# Mutating a minibinder against a YgjP-like metallopeptidase

A lone tryptophan in a loop was the most distinctive residue at the binding site of this target, a YgjP-like metallopeptidase domain-containing protein from Corynebacterium. All structures and shifts in binding described here were computed, and none was checked by experiment.

Target sequence: MAPSFRSHAIDPQRLAYEVQEELAARLSPEVTAATVPPVTIRLSTRRKKTVAVREEGEGFLVMSPAAIGEAELRRISVELVGKALKSRRQTLGNRELAERAVQLNDKYLGGRATVGEIKFVTNMNTRWGSCSVQSKRIRIAHQLQEVPGYVLDAVIIHELIHTFVPNHGPEFRKWEARTPQLEKAQGYLEAFKRWGMRD

Starting 80-residue minibinder: MSVKEKIEKLKKILDFLKNVNKDTFEEEADKFVIKEFPPEVYNFGGDDAVDMLFNVGDENVDKAIKYFEKELKEKEKELQ

The predicted pose of the binder on its target:
Amino acid sequence: MAPSFRSHAIDPQRLAYEVQEELAARLSPEVTAATVPPVTIRLSTRRKKTVAVREEGEGFLVMSPAAIGEAELRRISVELVGKALKSRRQTLGNRELAERAVQLNDKYLGGRATVGEIKFVTNMNTRWGSCSVQSKRIRIAHQLQEVPGYVLDAVIIHELIHTFVPNHGPEFRKWEARTPQLEKAQGYLEAFKRWGMRD
Amino acid sequence: MSVKEKIEKLKKILDFLKNVNKDTFEEEADKFVIKEFPPEVYNFGGDDAVDMLFNVGDENVDKAIKYFEKELKEKEKELQ
């Protein structure tokens, strides 16, 4: 039942602020170091069915039917903006990942690695990373955005070596030995897999 | 892992590769590894065979078969 004439009018600015607060509360301390981008909510009488989100400037625009309940709009806005923010952070993380791979290649591998593409992925359940032998496409488990830098570096270096040494023979182990804090990183990953991942 | 155990692992991988649907390779390989080589086997620094299964097989199942056939032949020579 629709409320009669503004008895429960949504204040878009207040609701947007509440959505931002709820999103901040849901992000882990490690992920929430950055400020939640601004949210703008726009109600439209011409919009009939769905709530949508788009990027607008540094933040997000939520476009909604005017005839929606405030509680439902809050729930949907948090869900949609949350997904959009996760996607944006993954895109920025991939750029930083690529820059880091270049630095590690130069510093530890003499520039020998040739990378076709490198990015974090969300659908890797049995491995921390992979390198497709032919295309040199490197994929890194997104959970490694949460680990210390030396741990992430060890996984990146491992996959970089695969661009020029496809198997784990003696040559691979020779290059792998250049990895700073390798044994410590391996121990961290074993523990992290056992007790650190809660999905 | 003993030489015999490594040979059995390679045979299981080859059987999987010869029967997998190439269009759904990653999903099927993930299920195969979880079933046959529980999470303790997959480790960043520990399991060459699982690593190579994905790294070669994700692009070319036939090349992966050839790679593992070569590995199996070489490992079988170690028993002689």

Each candidate was made from the incumbent, the best design up to that point, and compared with it.

## N43E, F44H and D48Y

Predicted affinity fell sharply with N43E, F44H and D48Y. In the binder's loop, F44 had nestled against target residues including A154, V155 and L189, while D48 had formed a salt bridge with target R173 and N43 had grazed target E190. Polar histidine may have suited that greasy patch poorly, but no reliable pose emerged to show it.

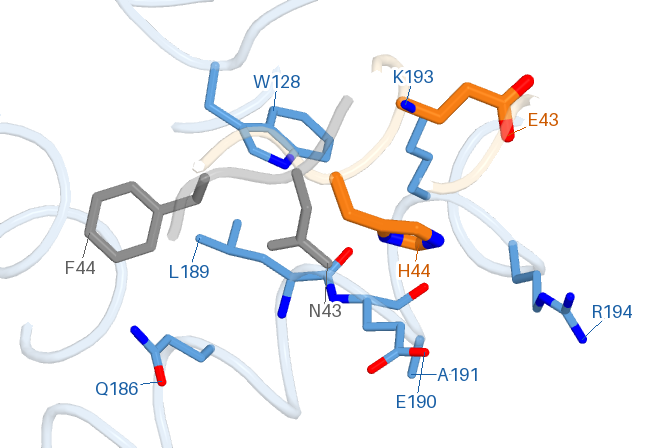
F44H and N43E laid onto the earlier pose near target W128, L189 and E190, with old side chains gray, new ones orange and target residues blue. Dashes in these pictures mark polar contacts in a single prediction; some don't hold up in repeat predictions, and the text doesn't count them.

## E40Y, D48T and N55T

E40Y, D48T and N55T had a strongly negative predicted effect. They removed the acids paired with target R194 and R173, along with the helix 3 asparagine that had hydrogen-bonded to the backbone of target C131. Threonine may have been too short for that bond, though the candidate could not be placed with confidence.

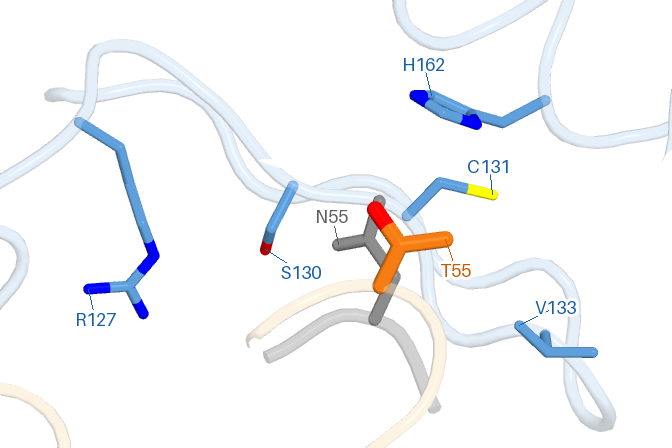
N55T beside target C131, V133 and H162.

## E40D, D51A, N55D and D58N

With E40D, D51A, N55D and D58N, predicted affinity dropped steeply. Binder D51 had hydrogen-bonded to target H158 and H168, which alanine's side chain cannot do, and neutral N58 could not preserve a salt bridge to target R139. The pose was uncertain, so damage to helix 3's polar contacts was only an inference.

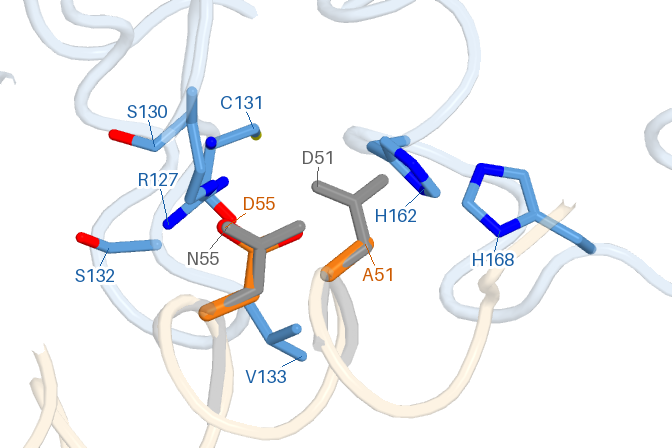
N55D and D51A laid onto the earlier pose near target C131, H162 and H168.

## K6E, D48A and D58Q

K6E, D48A and D58Q lowered predicted affinity. Binder K6, in helix 1, had made no lasting contact, so the two lost acids, partners of target R173 and R139, were likelier causes. No dependable complex was available to check.

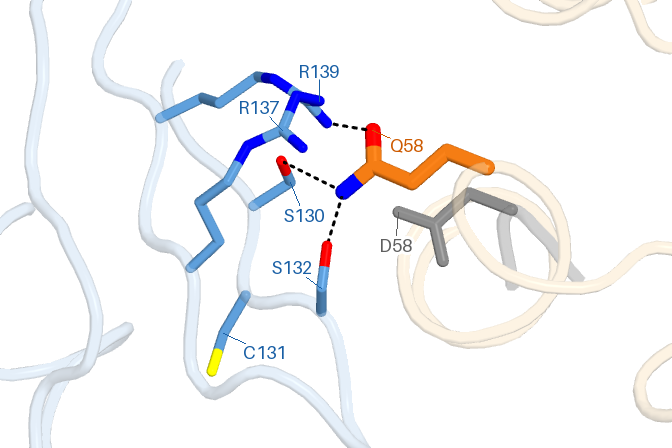
D58Q near target S132, R137 and R139.

## E26Q, D48S and Y67H

The predicted effect of E26Q, D48S and Y67H was negative. Binder E26, in helix 2, had paired with target R139, whereas Y67, in helix 4, had only brushed target N167. Two arginine partners had again lost their charge, which perhaps contributed to an unresolved binding mode.

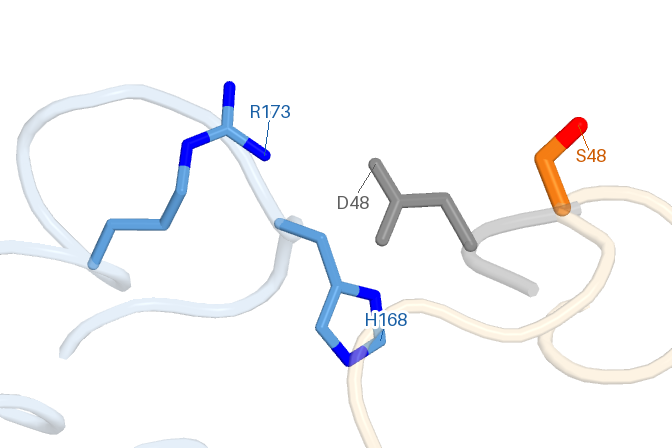
D48S near target H168 and R173.

## E26G, Y42L, F44S and G45N

Combining E26G, Y42L, F44S and G45N cut predicted affinity heavily and left no trustworthy pose. Binder Y42 had rested on target T126, and G45 had skimmed target R173. Serine was probably a poor substitute for the ring at 44, while glycine at 26 removed a charge and may have loosened its helix.

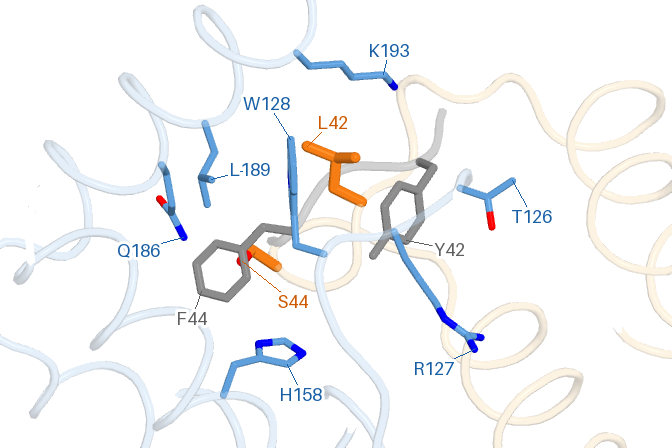
F44S and Y42L among target T126, W128, H158 and L189.

## E26N, F44Q and D48T

Predicted affinity fell with E26N, F44Q and D48T. Neutral polar groups replaced two salt-bridging acids and a hydrophobic ring, and any of these losses could have mattered. The candidate found no convincing placement, and the starting design remained the incumbent.

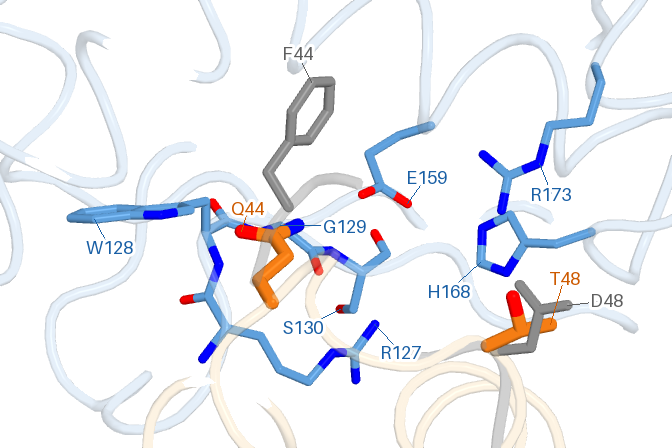
F44Q and D48T laid onto the earlier pose near target W128, H168 and R173.

## F44Y, D48G and E59D

Predicted affinity rose with F44Y, D48G and E59D, and all three were carried forward. Binder Y44 kept target V155, H158 and L189 as neighbours and added W128, while D59 preserved the hydrogen bonds to target V133, Q134 and S135. Elsewhere, binder E26 gained a salt bridge to target R127, and Y42 bonded to the backbone of target M124.

Binder G48 merely grazed target H168, so the salt bridge to R173 was dispensable here. Glycine may have let the loop settle differently, but its contribution was not isolated.

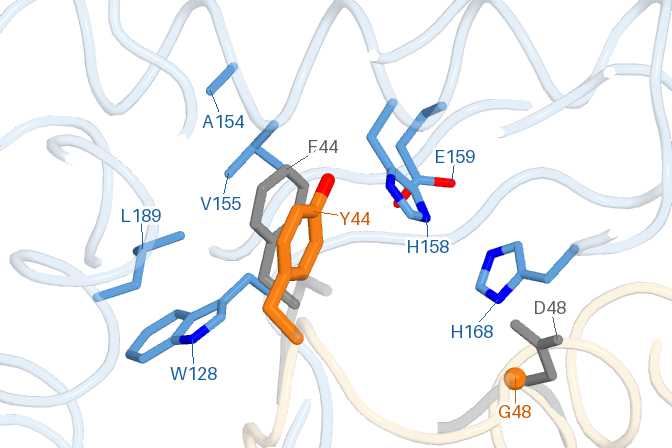
F44Y and D48G with target W128, V155, H158 and H168.

## E26K, Y44R, D47V and F54W

E26K, Y44R, D47V and F54W reduced predicted affinity. The binder adopted a different pose, with R44 pairing with target E190 and V47 lying against target K184. Binder K26 and W54 held no stable contacts, whereas both predecessors had engaged target R127. Lysine was plausibly repelled by the arginines that glutamate had attracted.

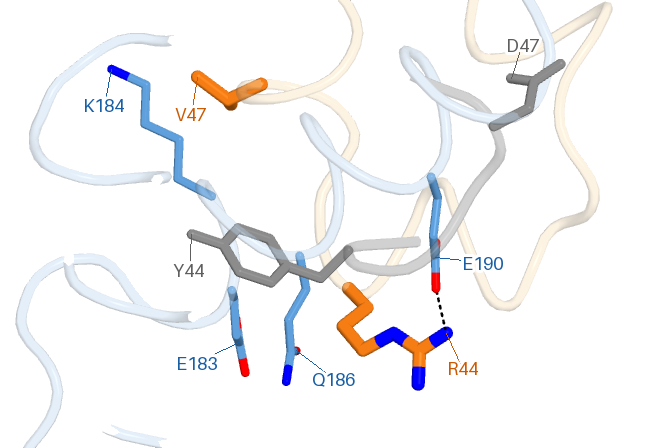
Y44R and D47V near target K184 and E190, with the old binder laid onto the new pose.

## Y42L, Y44P, N55H and V56Y

Y42L, Y44P, N55H and V56Y had a strongly positive predicted effect, making this candidate the incumbent. Binder Y56 kept valine's contact with target V133 and added a hydrogen bond to the backbone of target P166, as a longer, hydroxyl-tipped side chain can. Binder H55 retained the bond to target C131 and reached H162.

In the binder's loop, P44 sat against target Q186, L189 and E190, possibly stiffening the chain. L42 gave up tyrosine's bonds to target M124 and N125 but kept its backbone pairing with T126. No single mutation could take the credit.

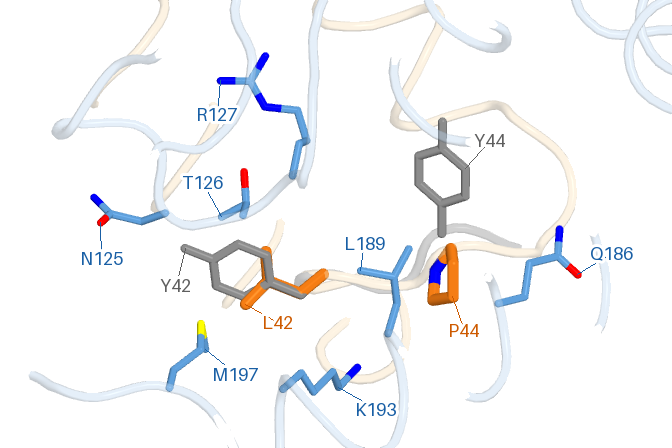
Y42L and Y44P with target T126, Q186, L189 and K193.

## D30E, P44K and F54I

A large fall in predicted affinity followed D30E, P44K and F54I. Binder E30 still bonded to target T126 and I54 still touched target R127, but K44 found no steady partner. The backbone bonds from binder V41 to target K193 and from L42 to target T126 also vanished, suggesting that replacing proline had unsettled the loop.

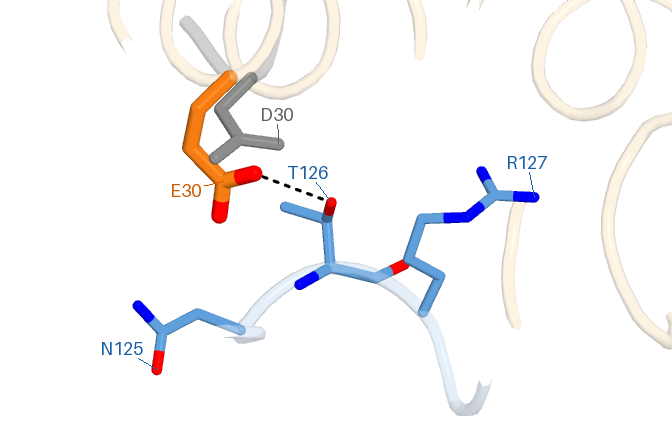
D30E beside target N125, T126 and R127.

## E26P, D59Q and N60R

For E26P, D59Q and N60R, the predicted effect was strongly negative. Binder P26 lost both arginine salt bridges, and Q59 stayed against target S132 and Q134 without aspartate's hydrogen bonds. R60, like its predecessor, hardly reached target Q134. The pose shifted and the same two loop backbone bonds disappeared, perhaps because the acids had held the binder in register.

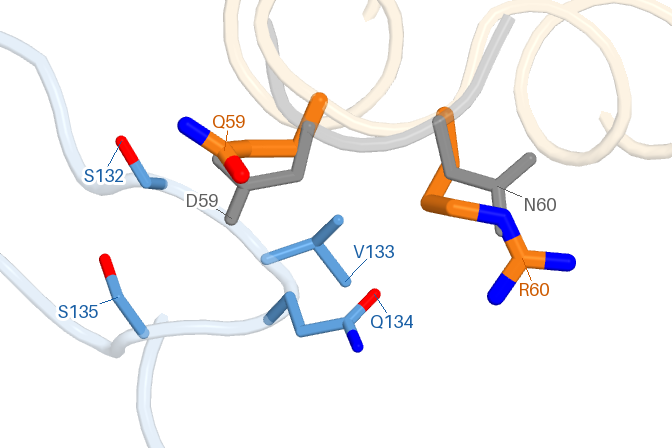
D59Q and N60R along target S132, V133, Q134 and S135.

## H55M, D58L and D59I

H55M, D58L and D59I sent predicted affinity far down. Binder M55 and I59 both lay against target V133 but lost their hydrogen bonds to the target backbone, and L58 forfeited the salt bridge to target R139. Hydrophobic contact apparently could not replace polar pairing along this stretch.

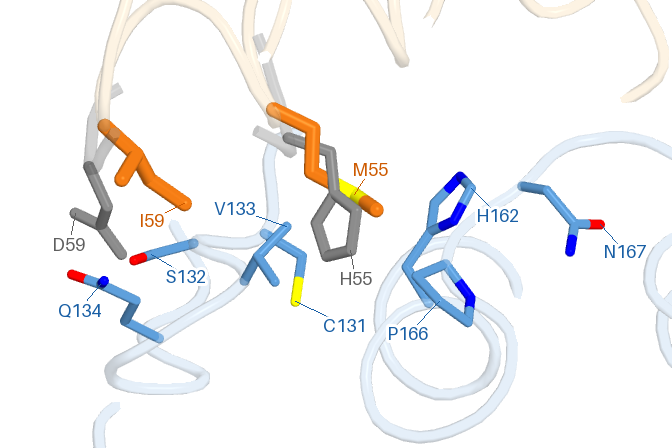
H55M and D59I near target C131, V133, Q134 and H162.

## L42Y, H55N and D59E

L42Y, H55N and D59E, all returns to starting residues, raised predicted affinity and were kept. Binder Y42 regained hydrogen bonds to the backbone of target M124 and N125, plus contact with M197. Binder N55 held the bond to target C131, and E59 bonded to target S135. This suggested that the earlier large gain had owed more to P44, Y56 or both than to L42 and H55.

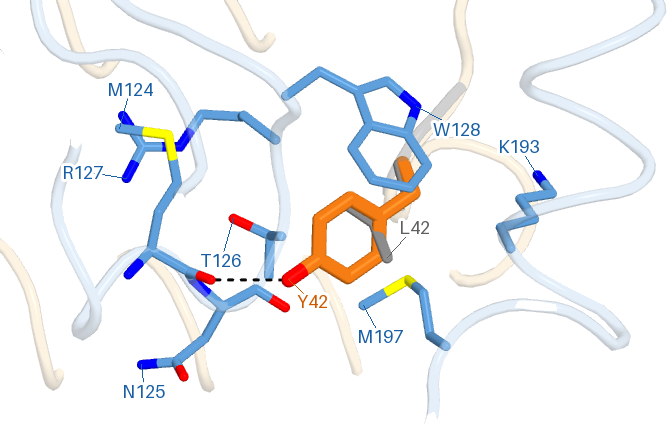
L42Y among target M124, N125, W128 and M197.

## N21D, P44F, M52I and Y56L

Predicted affinity plunged with N21D, P44F, M52I and Y56L, and the pose became unreliable. Binder N21 had made no persistent contact, while M52 had rested on target P166 and N167. Leucine at 56 lacked the hydroxyl to bond with target P166. Phenylalanine at 44 had been accommodated in the starting design, so its bulk alone was not an evident explanation.

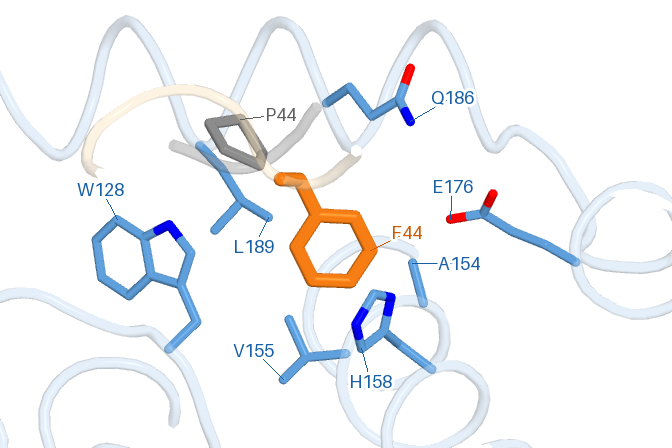
P44F near target W128, H158, Q186 and L189.

## F44P, D48G and V56Y: the net mutations

The best design overall was the candidate made with L42Y, H55N and D59E. It differed from the start only by F44P, D48G and V56Y, yet had far higher predicted affinity and a confidently modelled interface.

Final sequence: MSVKEKIEKLKKILDFLKNVNKDTFEEEADKFVIKEFPPEVYNPGGDGAVDMLFNYGDENVDKAIKYFEKELKEKEKELQ

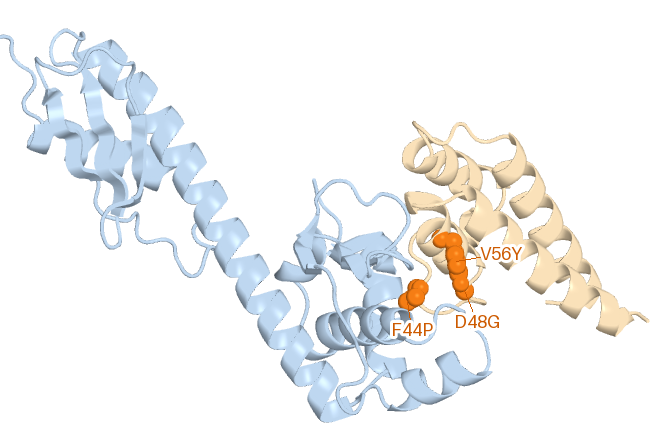
The final complex, with the target pale blue, the binder pale orange and side chains that differ from the start as orange spheres.

## What the predictions favored

Because mutations always came in groups, preferences at single positions remained inferences. In the binder's loop, the predictions favored tyrosine at 42, lying against target W128 and bonding to the neighbouring backbone, with compact proline at 44 against target Q186 and L189, and glycine at 48.

On helix 3, they favored hydrogen-bonding side chains: aspartate at 51 for target H158 and H168, asparagine or histidine at 55 for target C131, tyrosine at 56 for target P166, and acids at 58 and 59 near target S132 to S135. On helix 2, they favored glutamate at 26 for target R127 and R139, with aspartate at 30 meeting target T126.

The changes to avoid, by these predictions, were removing or reversing the charge at binder position 26, putting a basic or small polar residue at 44, and trading the polar groups at 55, 58 and 59 for purely hydrophobic ones.